A lone tryptophan stands out among the mostly helical residues that form the binding site on the target, a bacterial DUF86 domain-containing protein. The binder is a nanobody, numbered sequentially along its chain rather than by an antibody convention. All structures and changes in binding described here come from computation, not measurement.

Target sequence: MSGAKNFVMLMRLHCEKVVSKVHGKTYADWVQDENLRDAVCMRLLSLAESIKKYLDVCPTLVETYPDIPWSEIVRFRDKVAHHCAGIDFDLVWQIVETDIPPLSRVIDELLTRENHSL

Starting nanobody: QVQLQESGGGLVQAGGSLRLSCAASGGDGSLPVMAWFRQAPGKAREFAAGIIRVGNSTDYEDSVKGRFTISRDNAKNTMYLQMNSLKPEDTAVYYCAATSHAWFIPEREEDRYKYWGKGTQVTVSS

In silico complex, binder last:
């Protein structure tokens, strides 16, 4: 298994964990459940770290999928890592609701491409 | 493809009030963050107020805090800025701005905002 494929598998794992943790949850549930918010935040950190590592070995990712804000995802890790408890969890909910689905589709496509390459 | 249109600007005496509106069209209705920026003559464009689509999260530049109120009607895809106790220093072109994603927000820096309106003039006479 190439190092690049391993990072894509980690990206997929973390996306799947985010999706499963919020499955069936509403915004009202989100507001009331600090453990859920903390768990999702930590998974997004891990996802962003895996993305950073993949970008280091496959920088053409940015040109291939220009609609994904790769640099902003990496910057998100830096901000959350320093101030996880102080993050605006309304923005985290927005990431999960609107930004994770298109990213997850790209990650699935990347994994398919890695399975068919050397 | 997202278009932002400001309205509600004009001339007002110091101490008066104005309400700006920003209507968003042409997208999927998911603008995670919207903000107002303003540019006084000969000055850089600066952040005035910001609002997240969901929840109560707002952010205000110190000089407008307590006088300006940002709000959002998600059903109409419209953001508002209620400006009270206006001062001549508030004279500027006011721009509506929005993001296409929620990563790394809120930031007061204009380069984080993808979509921009053409601006609406607010003039406060003394």

Each variant carries replacements in the nanobody and is compared with the parent sequence, the best design up to that point.

## Variant 1

The P32G+R53H variant will presumably bind far more weakly than the parent sequence. In the parent, CDR1 Pro32 grazes target Gln94 and Thr98, and CDR2 Arg53 packs against that same glutamine. The variant yields no reliable bound model, so the contacts cannot show which replacement is responsible.

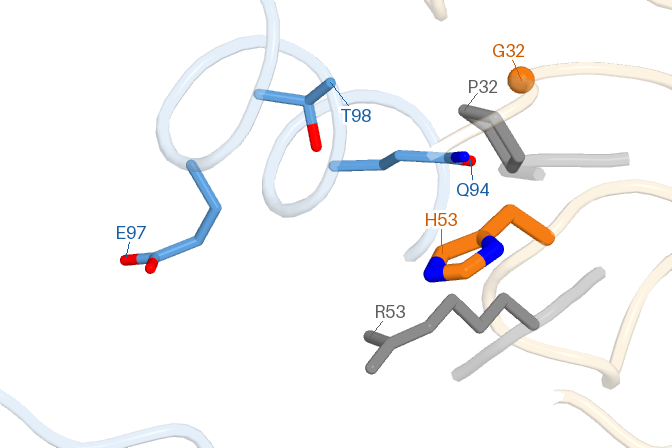
P32G+R53H near target Gln94, Glu97 and Thr98, with old side chains in gray, new ones in orange and target residues in blue. Here and below, any dashes link polar atoms that lie close in one sampled model; the text goes by what most predictions agree on, which may be fewer bonds.

## Variant 2

Set against the parent sequence, S57H+A102L is predicted to bind much less well. CDR2 Ser57 normally hydrogen-bonds to target Asp88 and Asp90, while CDR3 Ala102 lies against target Gln94 and Ile95 and bonds to Asp99 through its backbone. No dependable complex emerges, perhaps because bulkier residues crowd these close approaches.

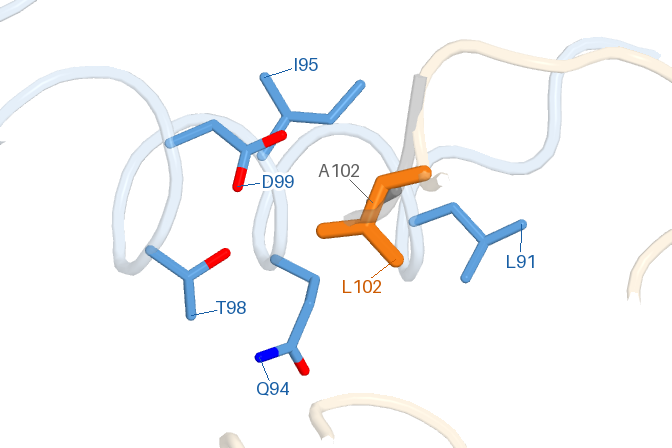
A102L beside target Leu91, Gln94, Ile95, Thr98 and Asp99.

## Variant 3

For G55K, the modelled consequence is that binding worsens. Gly55 in CDR2 only brushes target Tyr27 and Asp90. Lysine packs against the tyrosine, but binder Ser57 loses its hydrogen bond to target Asp88, suggesting that the added side chain disturbs the loop.

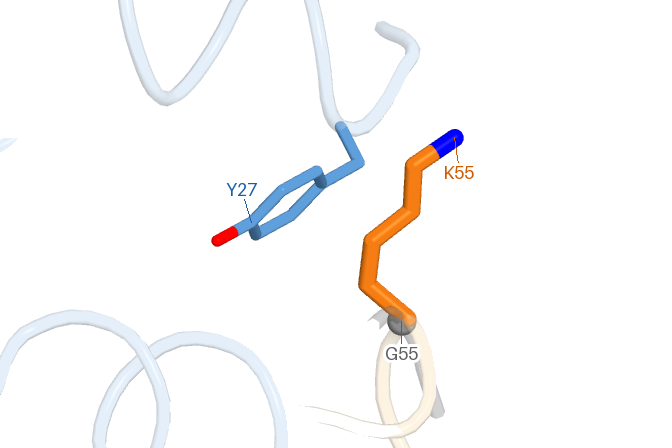
G55K beside target Tyr27, with the old binder laid onto the new pose.

## Variant 4

With P106Y+E107D, predicted affinity is roughly maintained. In CDR3, Pro106 packs on target Leu91, whereas tyrosine merely skims target Asp88. Shortening the acid at 107 moves its salt bridge from target Lys79 to Arg75. The backbones of binder Arg53 and Val54 gain hydrogen bonds to target Gln94 as Arg53 loses its packing there. These exchanges seem to balance, and the parent is retained.

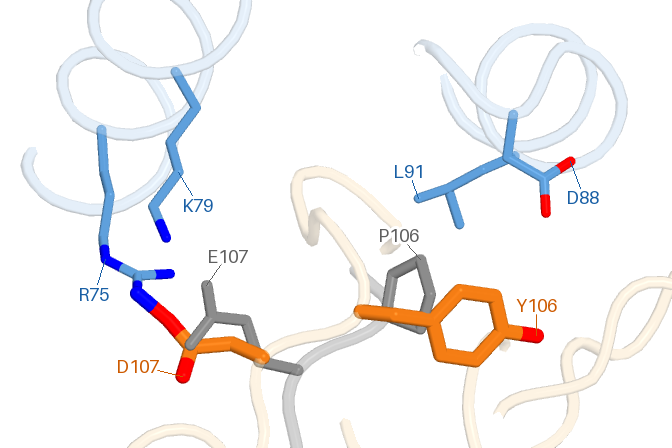
P106Y+E107D among target Arg75, Lys79, Asp88 and Leu91.

## Variant 5

In computed binding, S30F+G55D is severely impaired. CDR1 Ser30 has only slight contact with target Thr98, as Gly55 does with target Tyr27 and Asp90. The variant cannot be placed with confidence. An aspartate near target Asp90 could be repelled, although the bulky phenylalanine may also contribute.

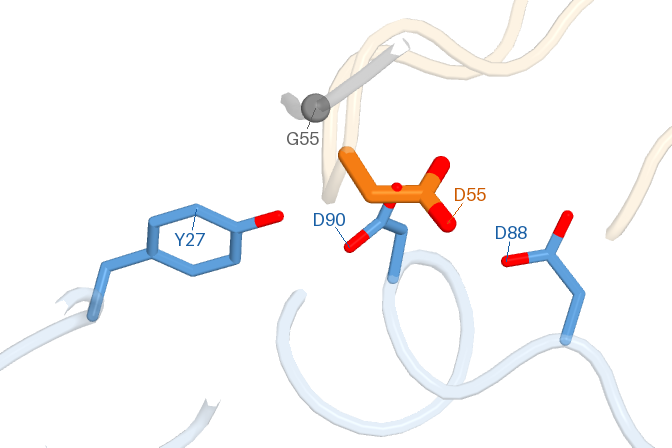
G55D near target Tyr27, Asp88 and Asp90, with the variant laid onto the earlier design's pose.

## Variant 6

It would seem that P106S leaves predicted affinity higher. Serine gives up most of the proline's packing on target Leu91, and binder Trp103 loses contact with target Ile100. CDR2, however, settles closer: Ile52 packs on target Gln94, the Val54 backbone bonds to it, and Ser57 packs on target Asp90. A small, less constrained residue may let the loops seat better. P106S enters the parent sequence.

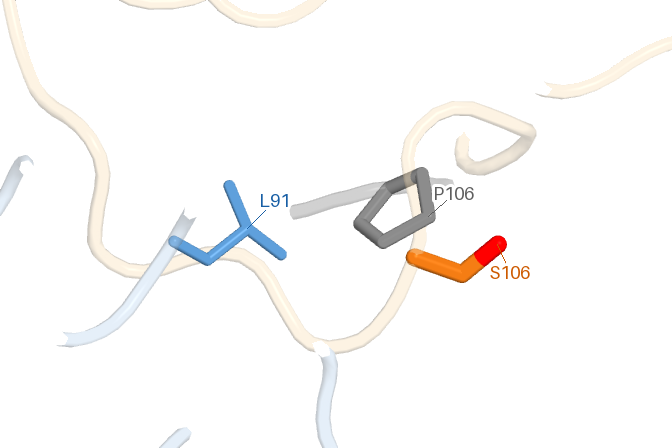
P106S beside target Leu91.

## Variant 7

The I52V+A102I variant is expected to bind far more weakly than the new parent. CDR2 Ile52 spans target Asp90, Leu91 and Gln94, but the shorter valine reaches only Leu91. Isoleucine at 102 keeps the alanine's packing yet loses the backbone bond to target Asp99, possibly because its branch holds the chain away. New contacts elsewhere in CDR3 apparently do not compensate.

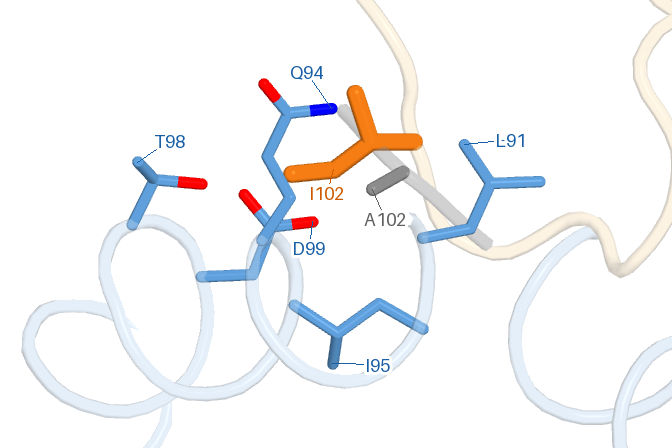
A102I beside target Leu91, Gln94, Ile95, Thr98 and Asp99.

## Variant 8

Compared with the parent sequence, I105V is essentially indistinguishable in modelled binding. CDR3 Ile105 packs against target Phe76 and Lys79. Valine loses the phenylalanine contact but gains a backbone-to-backbone hydrogen bond with target Asp88, plausibly an even trade. The parent keeps isoleucine.

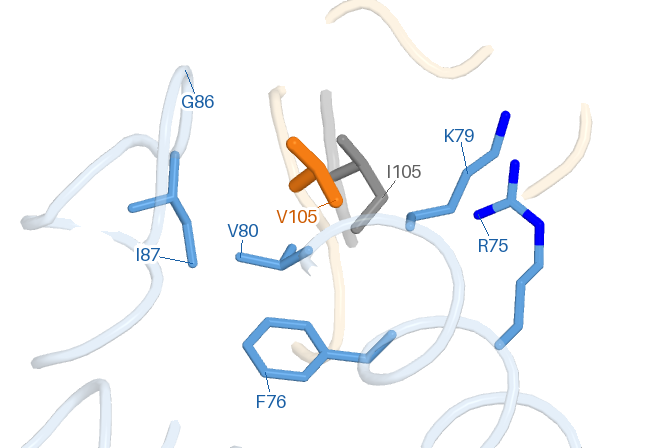
I105V near target Arg75, Phe76, Lys79 and Val80.

## Variant 9

For S57N+A102T, the prediction is that binding worsens sharply. Asn57 adds a hydrogen bond to the serine's packing on target Asp90. Thr102 adds one to target Asp99 but loses the alanine's contact with Ile95. Binder Glu109 also loses its salt bridge to target Arg75. The extra polar bonds appear not to repay these losses.

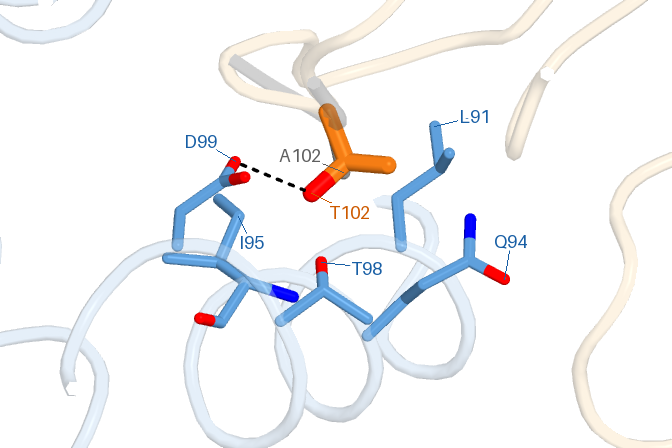
A102T beside target Leu91, Gln94, Ile95, Thr98 and Asp99.

## Variant 10

With G55M+A102R, computed affinity is greatly reduced. Long side chains replace a glycine at the edge of target Tyr27 and an alanine fitted against target Gln94 and Ile95. No credible pose results. Crowding is a reasonable inference, though it cannot be assigned to either position.

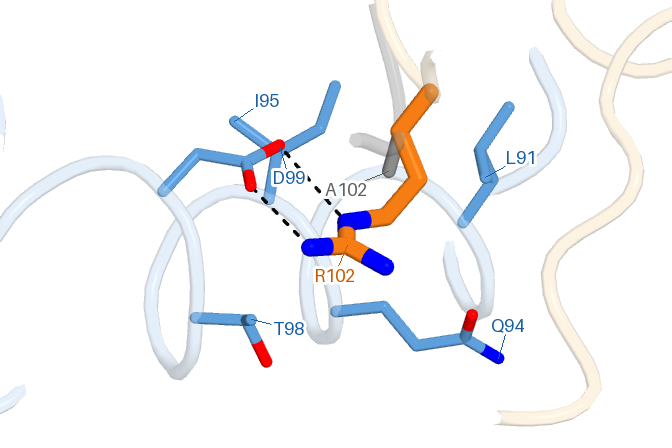
A102R beside target Leu91, Gln94, Ile95, Thr98 and Asp99.

## Variant 11

In terms of predicted binding, I52M+E107Y is impaired. Methionine retains the isoleucine's contacts with target Asp90, Leu91 and Gln94. In this parent, Glu107 lies near the like-charged target Asp88; tyrosine removes that charge but makes only glancing contact. Apart from binder Val54 leaving target Asp90, the contacts offer little explanation.

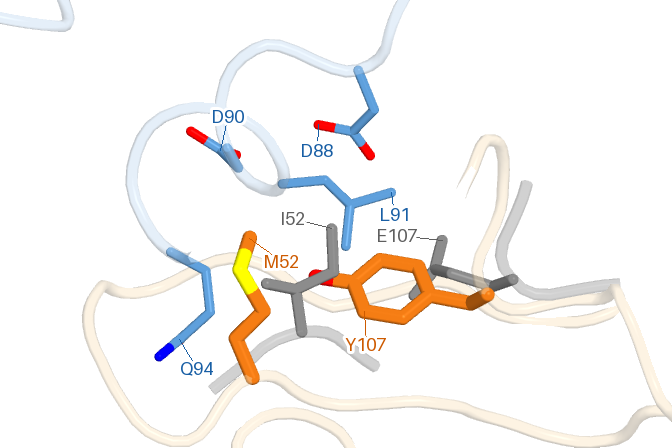
I52M+E107Y among target Asp88, Asp90, Leu91 and Gln94.

## Variant 12

S57T+E109D appears to leave modelled affinity lower. Threonine keeps the serine's packing on target Asp90 and adds a hydrogen bond. In CDR3, however, Asp109 fails to keep the glutamate's salt bridge with target Arg75, probably for lack of reach, and binder Trp103 loses a hydrogen bond to target Asp99.

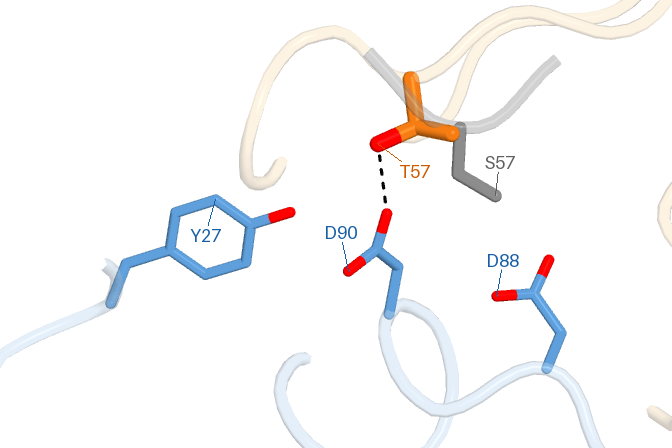
S57T near target Tyr27, Asp88 and Asp90.

## Variant 13

The I52R+A102L variant will presumably bind much more weakly than the parent. Arg52 forms a salt bridge with target Asp88 but abandons the isoleucine's packing on Asp90 and Gln94. Leu102 keeps the alanine's contacts and adds target Leu91. Binder Val54 parts from target Tyr27 and Asp90, suggesting a displacement of CDR2 that new CDR3 salt bridges cannot offset.

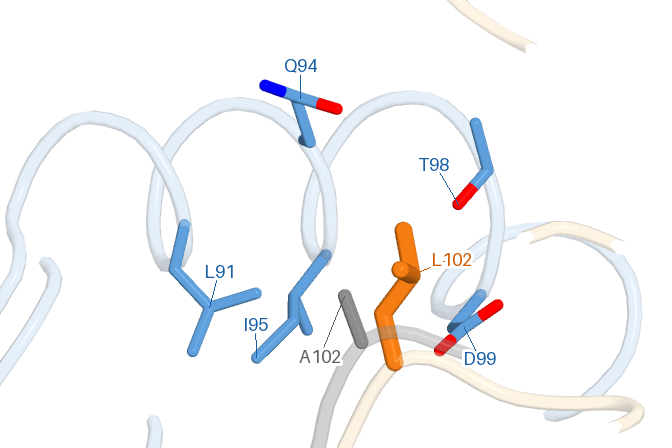
A102L beside target Leu91, Gln94, Ile95, Thr98 and Asp99.

## Variant 14

Set against the parent sequence, W103F+F104G is superior in predicted binding. CDR3 Trp103 occupies a largely hydrophobic pocket lined by target Glu72, Ile73, Phe76, Ile95 and Asp99. Phenylalanine keeps these contacts, reaches target Ile100 and now bonds to Asp99 through its backbone. Gly104 trades the old ring's packing on target Leu91 for a backbone bond to Arg75. Reduced bulk may improve the fit, despite some lost CDR2 contact with target Gln94, but neither replacement is tested alone. Both are carried forward.

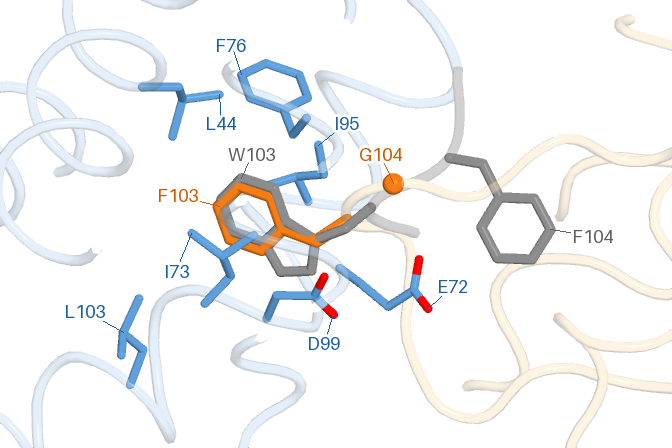
W103F+F104G at target Leu44, Glu72, Ile73, Phe76, Ile95 and Asp99.

## Variant 15

The computed consequence of E109G is that binding worsens. Glycine makes no lasting target contact, so the glutamate's salt bridge with target Arg75 disappears, as does that between binder Arg112 and target Glu72. This single replacement suggests that Glu109 helps secure the charged end of the interface.

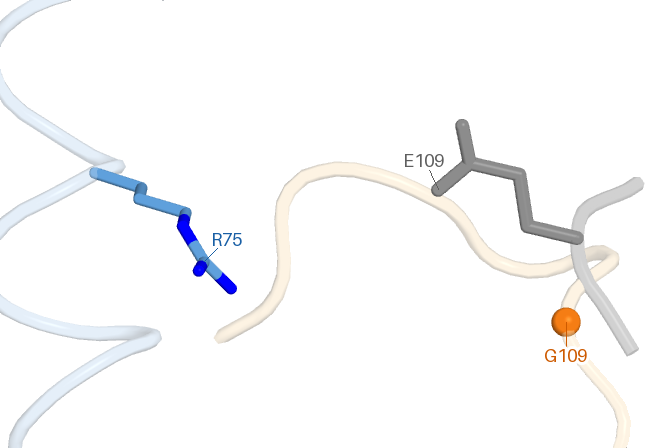
E109G near target Arg75.

## Variant 16

With V54L+S57K, expected affinity falls steeply. CDR2 Val54 packs among target Tyr27, Asp90, Trp93 and Gln94; leucine loses Asp90, although its backbone bonds to Gln94. Lys57 exchanges the serine's hold on target Asp90 for a salt bridge with Asp88. Close contact with Asp90 may be worth more than the new charge pair.

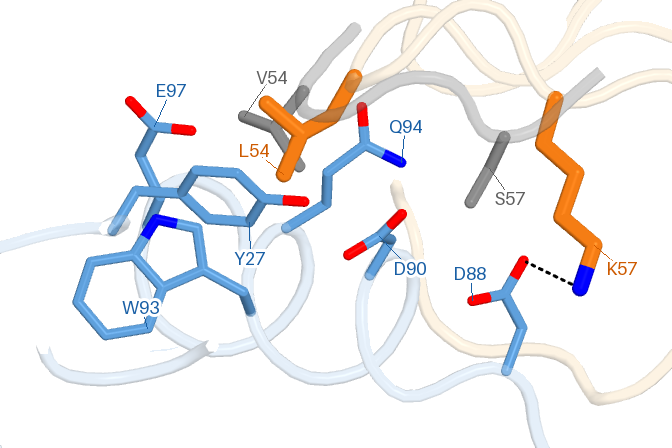
V54L+S57K among target Tyr27, Asp88, Asp90, Trp93, Gln94 and Glu97.

## Variant 17

In modelled binding, E109R is severely impaired. The glutamate's salt bridge with target Arg75 is lost, and arginine finds no stable partner. The penalty exceeds that of glycine, consistent with repulsion between positive charges adding to the loss of attraction.

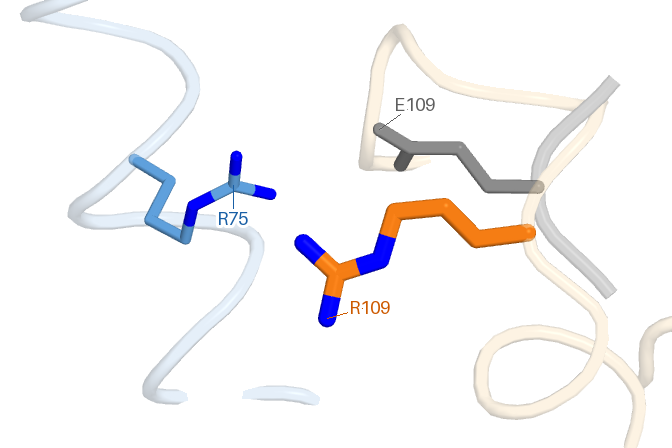
E109R near target Arg75.

## Variant 18

It would seem that G104I+E107V leaves predicted affinity higher. Isoleucine trades the glycine's backbone bond to target Arg75 for hydrophobic packing on Leu91. Val107 makes no persistent contact but removes the negative charge near target Asp88. Binder Ile52 and Val54 regain contacts with target Gln94, while Phe103 loses its backbone bond to target Asp99. Better packing, less repulsion or both could account for the gain, and both replacements are kept.

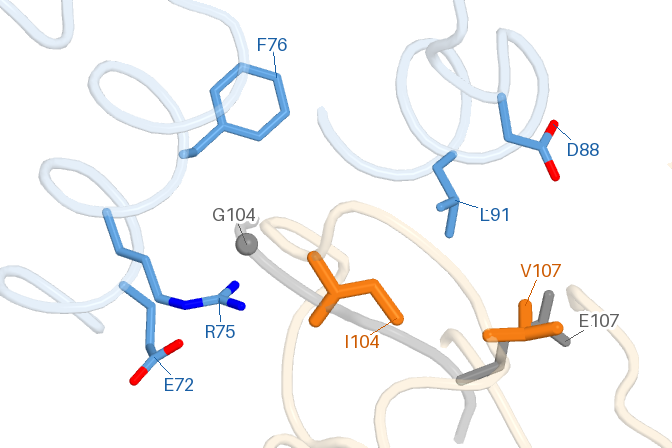
G104I+E107V among target Glu72, Arg75, Phe76, Asp88 and Leu91.

## The final design

Variant 18 is the best design overall. It differs from the start by W103F+F104I+P106S+E107V, all in CDR3, and is predicted to bind far better, with a confidently modelled interface.

Final sequence: QVQLQESGGGLVQAGGSLRLSCAASGGDGSLPVMAWFRQAPGKAREFAAGIIRVGNSTDYEDSVKGRFTISRDNAKNTMYLQMNSLKPEDTAVYYCAATSHAFIISVREEDRYKYWGKGTQVTVSS

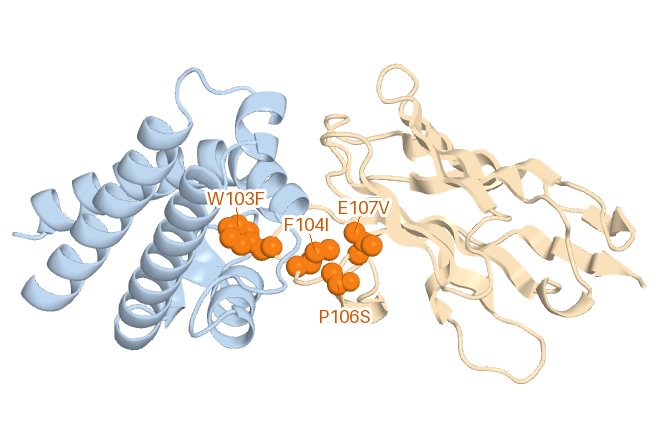
The final complex, with the target pale blue, the binder pale orange and side chains that differ from the start as orange spheres.

## What the target wants

The predictions favor a compact hydrophobic CDR3 core: phenylalanine at binder position 103 among target Ile73, Phe76 and Ile95, isoleucine at 104 against target Leu91, and isoleucine or valine at 105 beside target Lys79. Position 102 appears to need alanine, with its backbone bonded to target Asp99. Every larger residue there accompanies a large predicted loss, though always alongside another replacement. Serine is preferred to proline at 106, and the best design has an uncharged residue at 107.

At the charged end, the models favor binder Glu109 paired with target Arg75, alongside binder Arg112 paired with target Glu72. In CDR2 they favor keeping Ile52 and Val54 against the target surface formed by Tyr27, Asp90, Leu91, Trp93 and Gln94, with glycine at 55 and serine at 57 beside target Asp90. The changes they discourage are added bulk at 55, 57 or 102, removal or reversal of the charge at 109, and new salt bridges to target Asp88 gained at the expense of close packing.